Researcher: The target is a Lacticaseibacillus nucleotidyl transferase of the AbiEii/AbiGii toxin family: MVMAYNVETILAEKLESMVARKDLNTRLKDYYDLYLFDKVQIQNINSKTLKAALLATAKLRGTEGSLSSYTATIETLRTDTTLRSLWLKYQERNEYARGIEYAATCDAALDLVNAIGLP

The starting design is a 73-residue minibinder: QLEFDFNSPFAIAEMKSGGKRAHYFLSPDDDDPDYVEVYAFVKDGDETTVYEFPVPKGDEARLREIIARLLAQ

A model of the two together, with the target as the first chain:
């Protein structure tokens, strides 16, 4: 089964999930994917489209109240020692994630947020 | 400009057909450690579509077969 998406929709859903769940988000795969999309496909991401997709996702999920705090939330996640420890365990199980610093995944999410300019 | 191979988690193989090109990277499969999740980016002019599908780890032939079908459609 092959699912098809546009890039901005996938990124919006992963960003929204990261921020809305904060330190309760144990889906470290989303952190990995955000890092890879930022590093590999950043030049194929349309900032206006990503912003629109994020606003639509937040509206659909009822999390519009979090939009003004995305940067602050991600900065808090970046320094969270529990999540960093979970990331280390994730790396032990997933060789593809080895060599990617936890903080770098959060920095990738910040790159995407900064590119779209949230209110 | 990144050049990736099949043995790297950041591997991007470029496949071309009919003016389309595809790149991909591998992501861990949270549900089944014998599989990887593939994100394939198919570019057709200015449009990029992302396809997501599982492939058995190390099954390069299956990966190429699926991407070739995406490029042919």
């Amino acid at each position: 089964m092959v699912m098809a998406y546009n890039v901005e929709t996938i990124l919006a859903e992963k960003l929204e999930s990261m921020v809305a769940r904060k330190d309760l988000n144990t889906r470290l795969k989303d952190y990995y994917d955000l890092y890879l999309f930022d590093k590999v496909q950043i030049q194929n991401i349309n900032s206006k489209t990503l912003k629109a997709a994020l606003l639509a996702t937040a509206k659909l999920r009822g999390t519009e109240g979090s939009l003004s705090s995305y940067t602050a939330t991600i900065e808090t996640l970046r320094t969270d020692t529990t999540l960093r420890s979970l990331w280390l365990k994730y790396q032990e199980r997933n060789e593809y994630a080895r060599g990617i610093e936890y903080a770098a995944t959060c920095d990738a999410a910040l790159d995407l947020v900064n590119a779209i300019g949230l209110p | 400009q990144l050049e990736f191979d099949f043995n790297s988690p950041f591997a991007i193989a470029e496949m071309k057909s009919g003016g389309k090109r595809a790149h991909y990277f591998l992501s861990p499969d949270d549900d089944d450690p014998d599989y990887v999740e593939v994100y394939a980016f198919v570019k057709d002019g200015d449009e990029t579509t992302v396809y997501e599908f599982p492939v058995p780890k190390g099954d390069e032939a299956r990966l190429r077969e699926i991407i070739a079908r995406l490029l042919a459609q």

How does it sit?

Modeller: Its fourth strand pairs with the target's strand at Met3 and Tyr5. Its second and third strands lie against the target helix running from Lys29 to Phe37, and its loops reach the target's Tyr96. All structures and binding effects here are computed, with no experimental test.

Researcher: Is binding lower or higher with arginine in place of the binder's Glu47?

Modeller: Higher, by prediction, so this mutant becomes the baseline, the best design so far. Neither side chain at this fourth-strand position touches the target steadily, so contacts don't explain the gain.

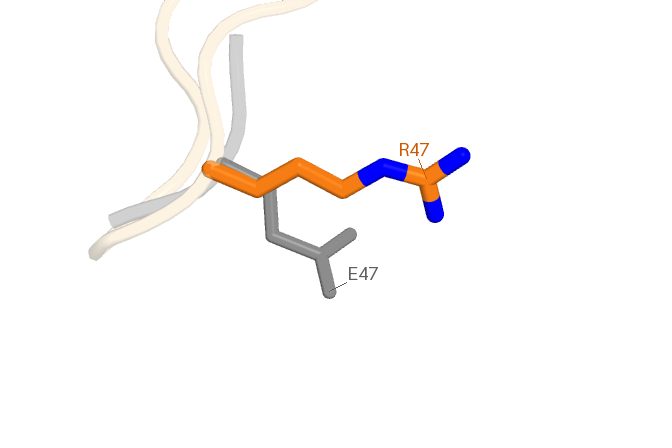
Arginine in place of Glu47, with no target residue near enough to draw; close-ups show old side chains in gray, new ones in orange and target residues in blue. Here and below, any dashes link polar atoms that lie close in one sampled model; only those that persist from model to model count as bonds in the text.

Researcher: True or false: leucine in place of Phe6, isoleucine in place of Pro9 and tyrosine in place of Phe41 would favor binding.

Modeller: False; predicted binding falls sharply, and no reliable complex emerges. In the binder's loop, Phe6 has no lasting contact and Pro9 touches the target's Tyr96. Phe41 rests on the target's Phe37, Val40 and Gln41, where a hydroxyl might fit poorly, but any of the mutations could be responsible.

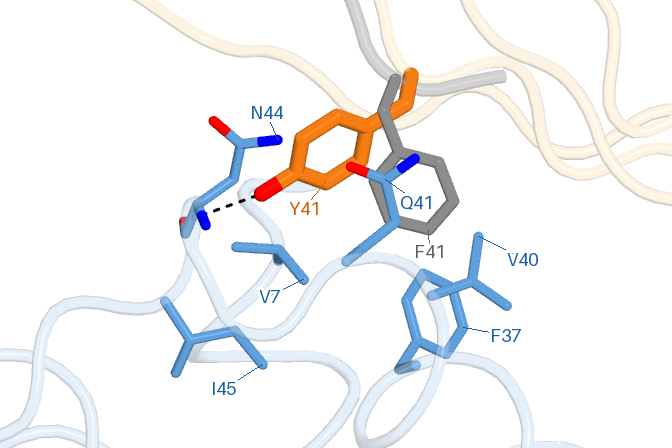
Tyrosine in place of Phe41, near the target's Val7, Phe37, Val40 and Gln41.

Researcher: Would tryptophan in place of Leu26 and glutamate in place of Ser27 hurt?

Modeller: Yes, they're predicted to hurt badly, leaving the binder's placement uncertain. On the second strand, Leu26 touches the target's Tyr96, and Ser27 hydrogen-bonds to the target's Lys29 and Asp33. Glutamate could repel that aspartate, and tryptophan may be too bulky.

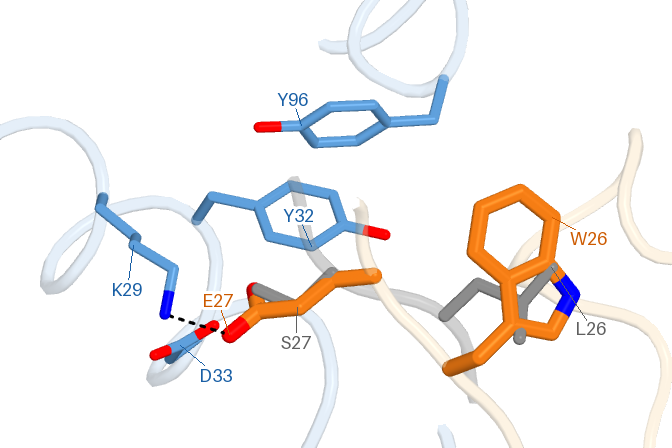
Tryptophan in place of Leu26 and glutamate in place of Ser27, with the target's Lys29, Tyr32, Asp33 and Tyr96.

Researcher: Is a mutant with alanine in place of Ser8, proline in place of Ala11 and isoleucine in place of Glu37 the better binder?

Modeller: Yes, predicted better, and all three join the baseline. Pro11 gains contact with the target's Leu36 and may stiffen its loop. Position 8 loses a faint touch on the target's Tyr96, while position 37 still grazes the target's Lys29. The credit can't be divided.

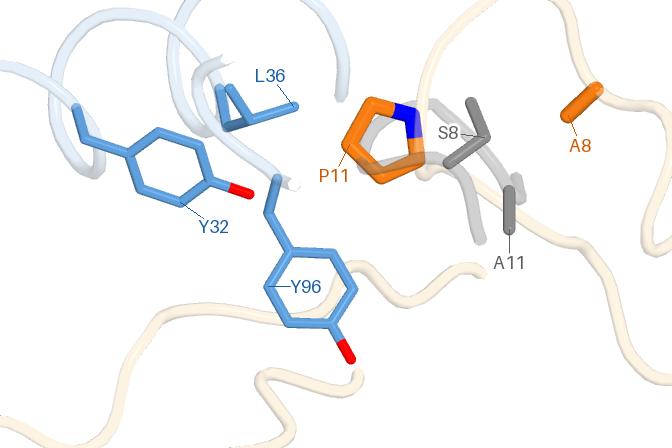
Proline in place of Ala11 and alanine in place of Ser8, with the target's Tyr32, Leu36 and Tyr96.

Researcher: Are lysine in place of Ser27 and phenylalanine in place of Tyr39 deleterious?

Modeller: Yes, severely so in the prediction, which finds no convincing arrangement. The binder's Ser27 and Tyr39 both hydrogen-bond to the target's Lys29 and Asp33. Removing both hydroxyls probably dismantles that network.

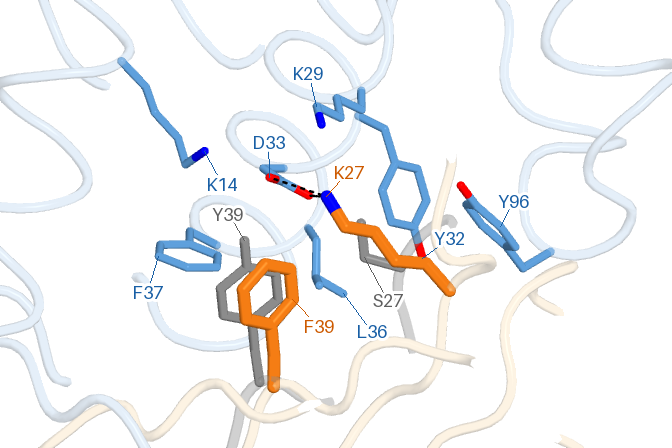
Lysine in place of Ser27 and phenylalanine in place of Tyr39, around the target's Lys29, Asp33 and Phe37.

Researcher: Should I prioritize valine in place of both Leu26 and Ile37, with threonine in place of Lys43?

Modeller: No; expected binding falls. Val26 keeps leucine's contacts, but Val37 no longer reaches the target's Lys29, and Thr43 loses lysine's hydrogen bond to the target's Asn44. The binder's Thr48 also loses its backbone pairing with the target's Val7. Shorter side chains may loosen the fit.

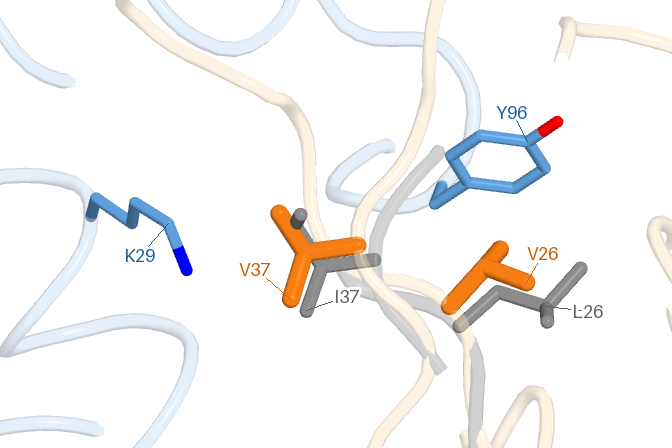
Valine in place of Leu26 and Ile37, near the target's Lys29 and Tyr96.

Researcher: Is binding lower or higher with serine in place of Asp30 and isoleucine in place of Glu52?

Modeller: Predicted to be much lower. Ser30 gives up aspartate's loop contact with the target's Lys29. Ile52 retains the backbone pairing with the target's Met3 but loses glutamate's hydrogen bond to the target's Tyr5. Either loss could matter.

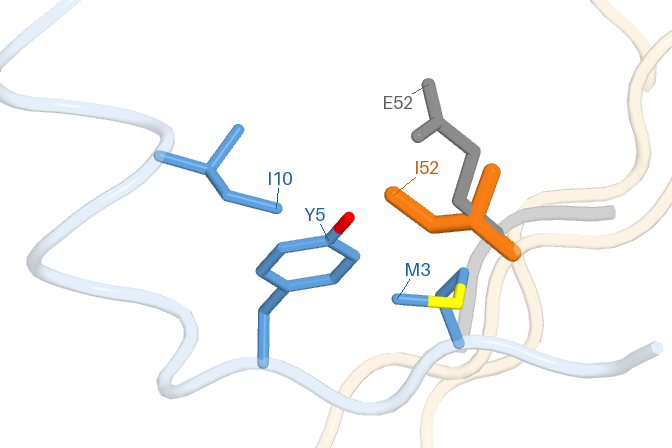
Isoleucine in place of Glu52, beside the target's Met3, Tyr5 and Ile10.

Researcher: True or false: proline in place of Asn7, with arginine in place of both His23 and Glu52, would favor binding.

Modeller: False; they should strongly disfavor it. Arg52 loses the hydrogen bonds to the target's Met3 and Tyr5 and brings positive charge near the target's Lys29. That repulsion is a plausible cause, though Pro7 and Arg23, neither in steady contact, could act indirectly.

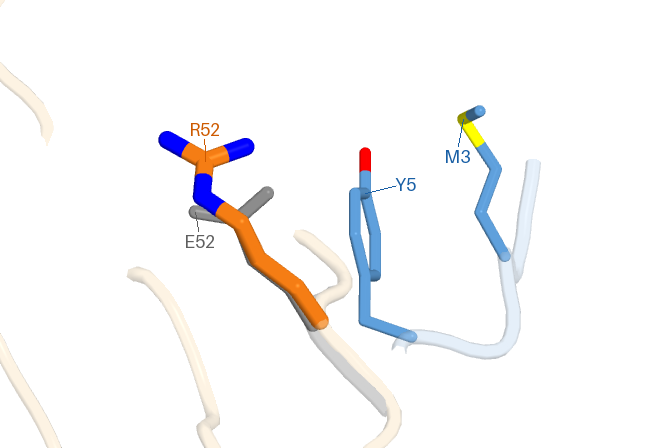
Arginine in place of Glu52, beside the target's Met3 and Tyr5.

Researcher: Would phenylalanine in place of Pro11, isoleucine in place of Phe25 and tryptophan in place of Val50 hurt?

Modeller: Yes, greatly, in the model; the complex can't be placed with confidence. The binder's Pro11 and Phe25 both touch the target's Leu36. Val50 pairs with the backbone of the target's Tyr5 and nestles against its Val7 and Phe37, where tryptophan may not fit.

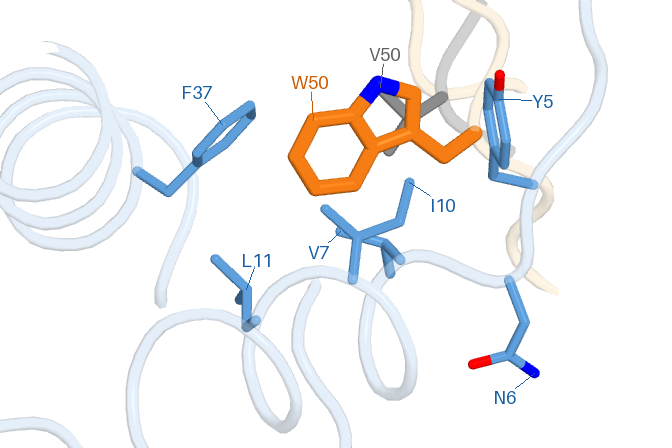
Tryptophan in place of Val50, among the target's Tyr5, Val7, Ile10 and Phe37.

Researcher: Is the mutant with phenylalanine in place of Tyr39 and tyrosine in place of Glu52 the better binder?

Modeller: No, predicted far worse. Phe39 still lies against the target's Asp33 and Phe37 but cannot hydrogen-bond to its Lys29 or Asp33. Tyr52 adds packing with the target's Met3 yet loses the hydrogen bond to its Tyr5. Packing seems a poor substitute for these polar contacts.

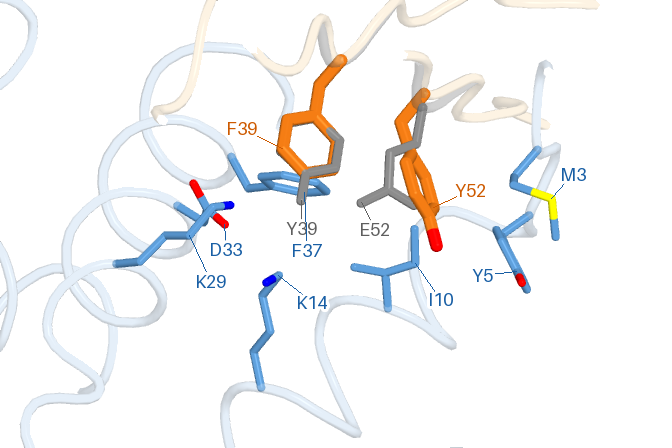
Phenylalanine in place of Tyr39 and tyrosine in place of Glu52, with the target's Met3, Tyr5, Lys29 and Asp33.

Researcher: Is alanine in place of Phe25 deleterious?

Modeller: No, it's predicted to be advantageous and enters the baseline. Phenylalanine touches the target's Tyr32, Leu36 and Phe37; alanine touches only Leu36. However, the binder's Pro28 gains a backbone hydrogen bond to the target's Lys29, while Tyr39 loses its own. Removing the ring may let the binder settle more comfortably.

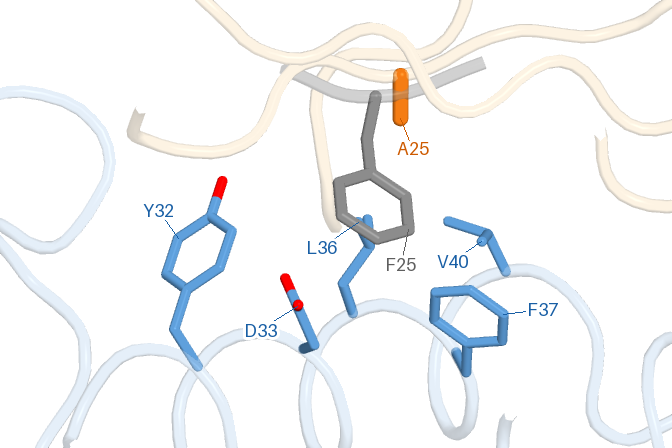
Alanine in place of Phe25, facing the target's Tyr32, Leu36 and Phe37.

Researcher: Should I prioritize proline in place of Phe10 and valine in place of Tyr24?

Modeller: Yes; modelled binding rises, and both carry forward. Pro10 keeps contact with the target's Tyr32, Tyr35 and Leu36 but gives up its Val40 and Ile100, and the binder's Pro9 now reaches Ile100. Position 24 has no steady contact either way. A stiffer loop may help, though neither mutation is tested alone.

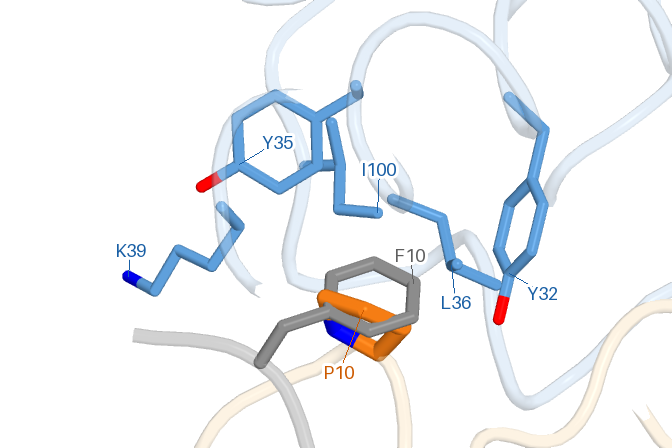
Proline in place of Phe10, with the old binder laid onto the new pose, near the target's Tyr32, Tyr35, Leu36 and Ile100.

Researcher: Is binding lower or higher with alanine in place of Pro28 and threonine in place of Tyr51?

Modeller: Much lower, as computed. Ala28 loses proline's contacts with the target's Tyr32 and Asn94. Thr51 loses tyrosine's contact with the target's Ala4, and neighboring Glu52 no longer pairs with the target's Met3. Both regions appear to loosen.

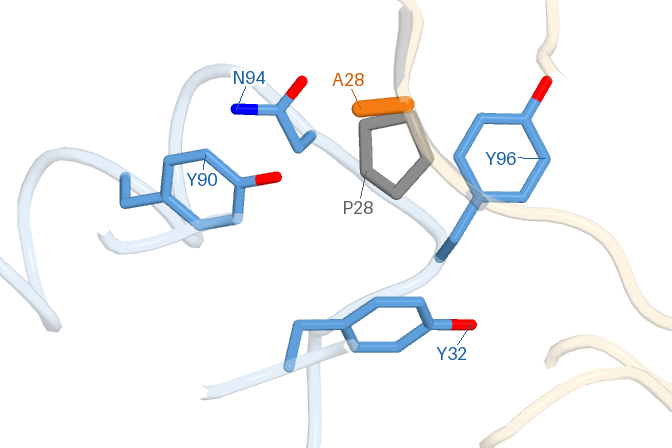
Alanine in place of Pro28, with the target's Tyr32, Tyr90, Asn94 and Tyr96.

Researcher: True or false: isoleucine in place of Phe53 would favor binding.

Modeller: False; predicted binding is essentially unaffected, so the baseline keeps Phe53. Both side chains touch the target's Val2, suggesting that either hydrophobic shape serves on this strand.

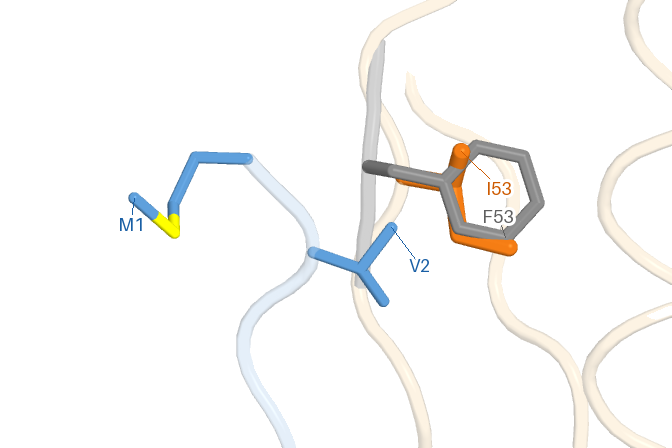
Isoleucine in place of Phe53, beside the target's Met1 and Val2.

Researcher: Would restoring phenylalanine in place of Ala25 hurt?

Modeller: Yes, it's predicted to hurt considerably. The ring regains the target's Phe37, but the binder's Pro9 loses the target's Gly99 and Ile100, and Pro10 loses the target's Tyr35. Bulk here seems to push that loop away.

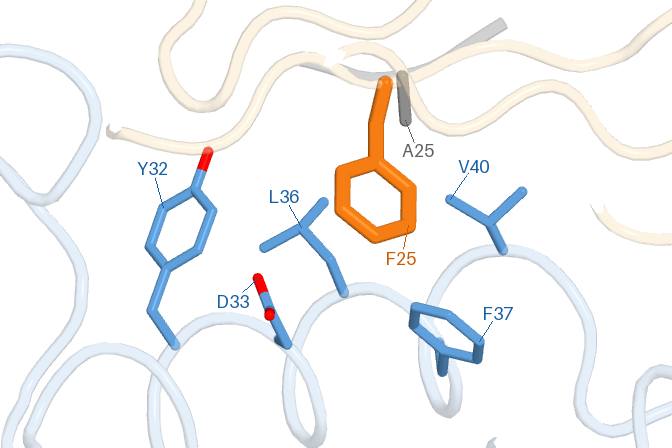
Phenylalanine in place of Ala25, facing the target's Tyr32, Leu36 and Phe37.

Researcher: Is the mutant with only alanine in place of Pro28 the better binder?

Modeller: No, predicted worse. Alanine keeps the backbone bond to the target's Lys29 and contact with its Tyr90, but again loses its Tyr32 and Asn94. Proline's ring probably fills that space better. The drop is smaller than with Thr51 included, suggesting that the binder's Tyr51 matters too.

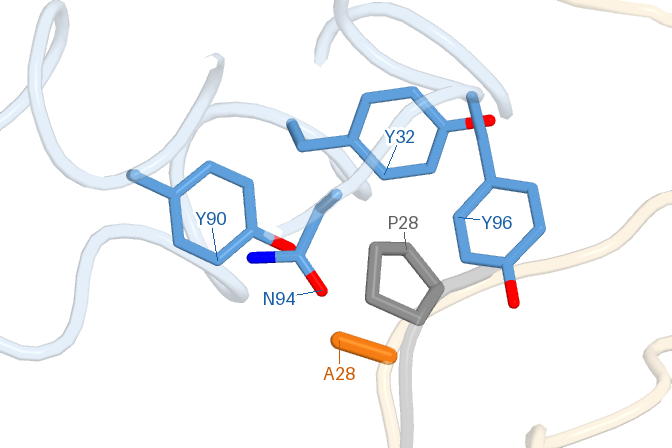
Alanine alone in place of Pro28, with the target's Tyr32, Tyr90, Asn94 and Tyr96.

Researcher: Which design is best overall?

Modeller: The baseline carrying Ala8, Pro10, Pro11, Val24, Ala25, Ile37 and Arg47. It has a confidently modelled interface and is predicted to bind far better than the starting design: QLEFDFNAPPPIAEMKSGGKRAHVALSPDDDDPDYVIVYAFVKDGDRTTVYEFPVPKGDEARLREIIARLLAQ

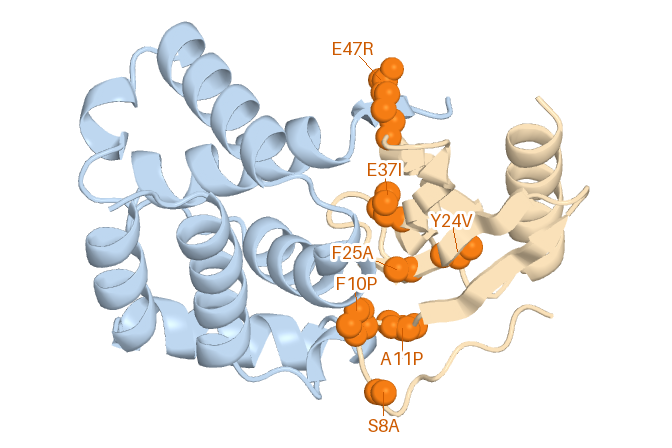
The whole final complex, with the target pale blue, the binder pale orange and side chains that differ from the start as orange spheres.

Researcher: What does this target want from a binder?

Modeller: The predictions favor backbone pairing of binder positions 48, 50 and 52 with the target's Val7, Tyr5 and Met3, supported by compact Val50, aromatic Tyr51 and acidic Glu52. Against the target's helix, they favor hydroxyls at binder positions 27 and 39 for Lys29 and Asp33, and Phe41 for the hydrophobic patch around Phe37. Several of these preferences are inferred from combined mutations.

Single mutations give the clearest predictions: keep position 25 small, keep proline at 28, and use either phenylalanine or isoleucine at 53. The favored loop has prolines at 9 through 11. The modelling argues against bulk at 25 and, less certainly, against tryptophan at 26 or 50, long charged side chains at 27 and positive charge at 52.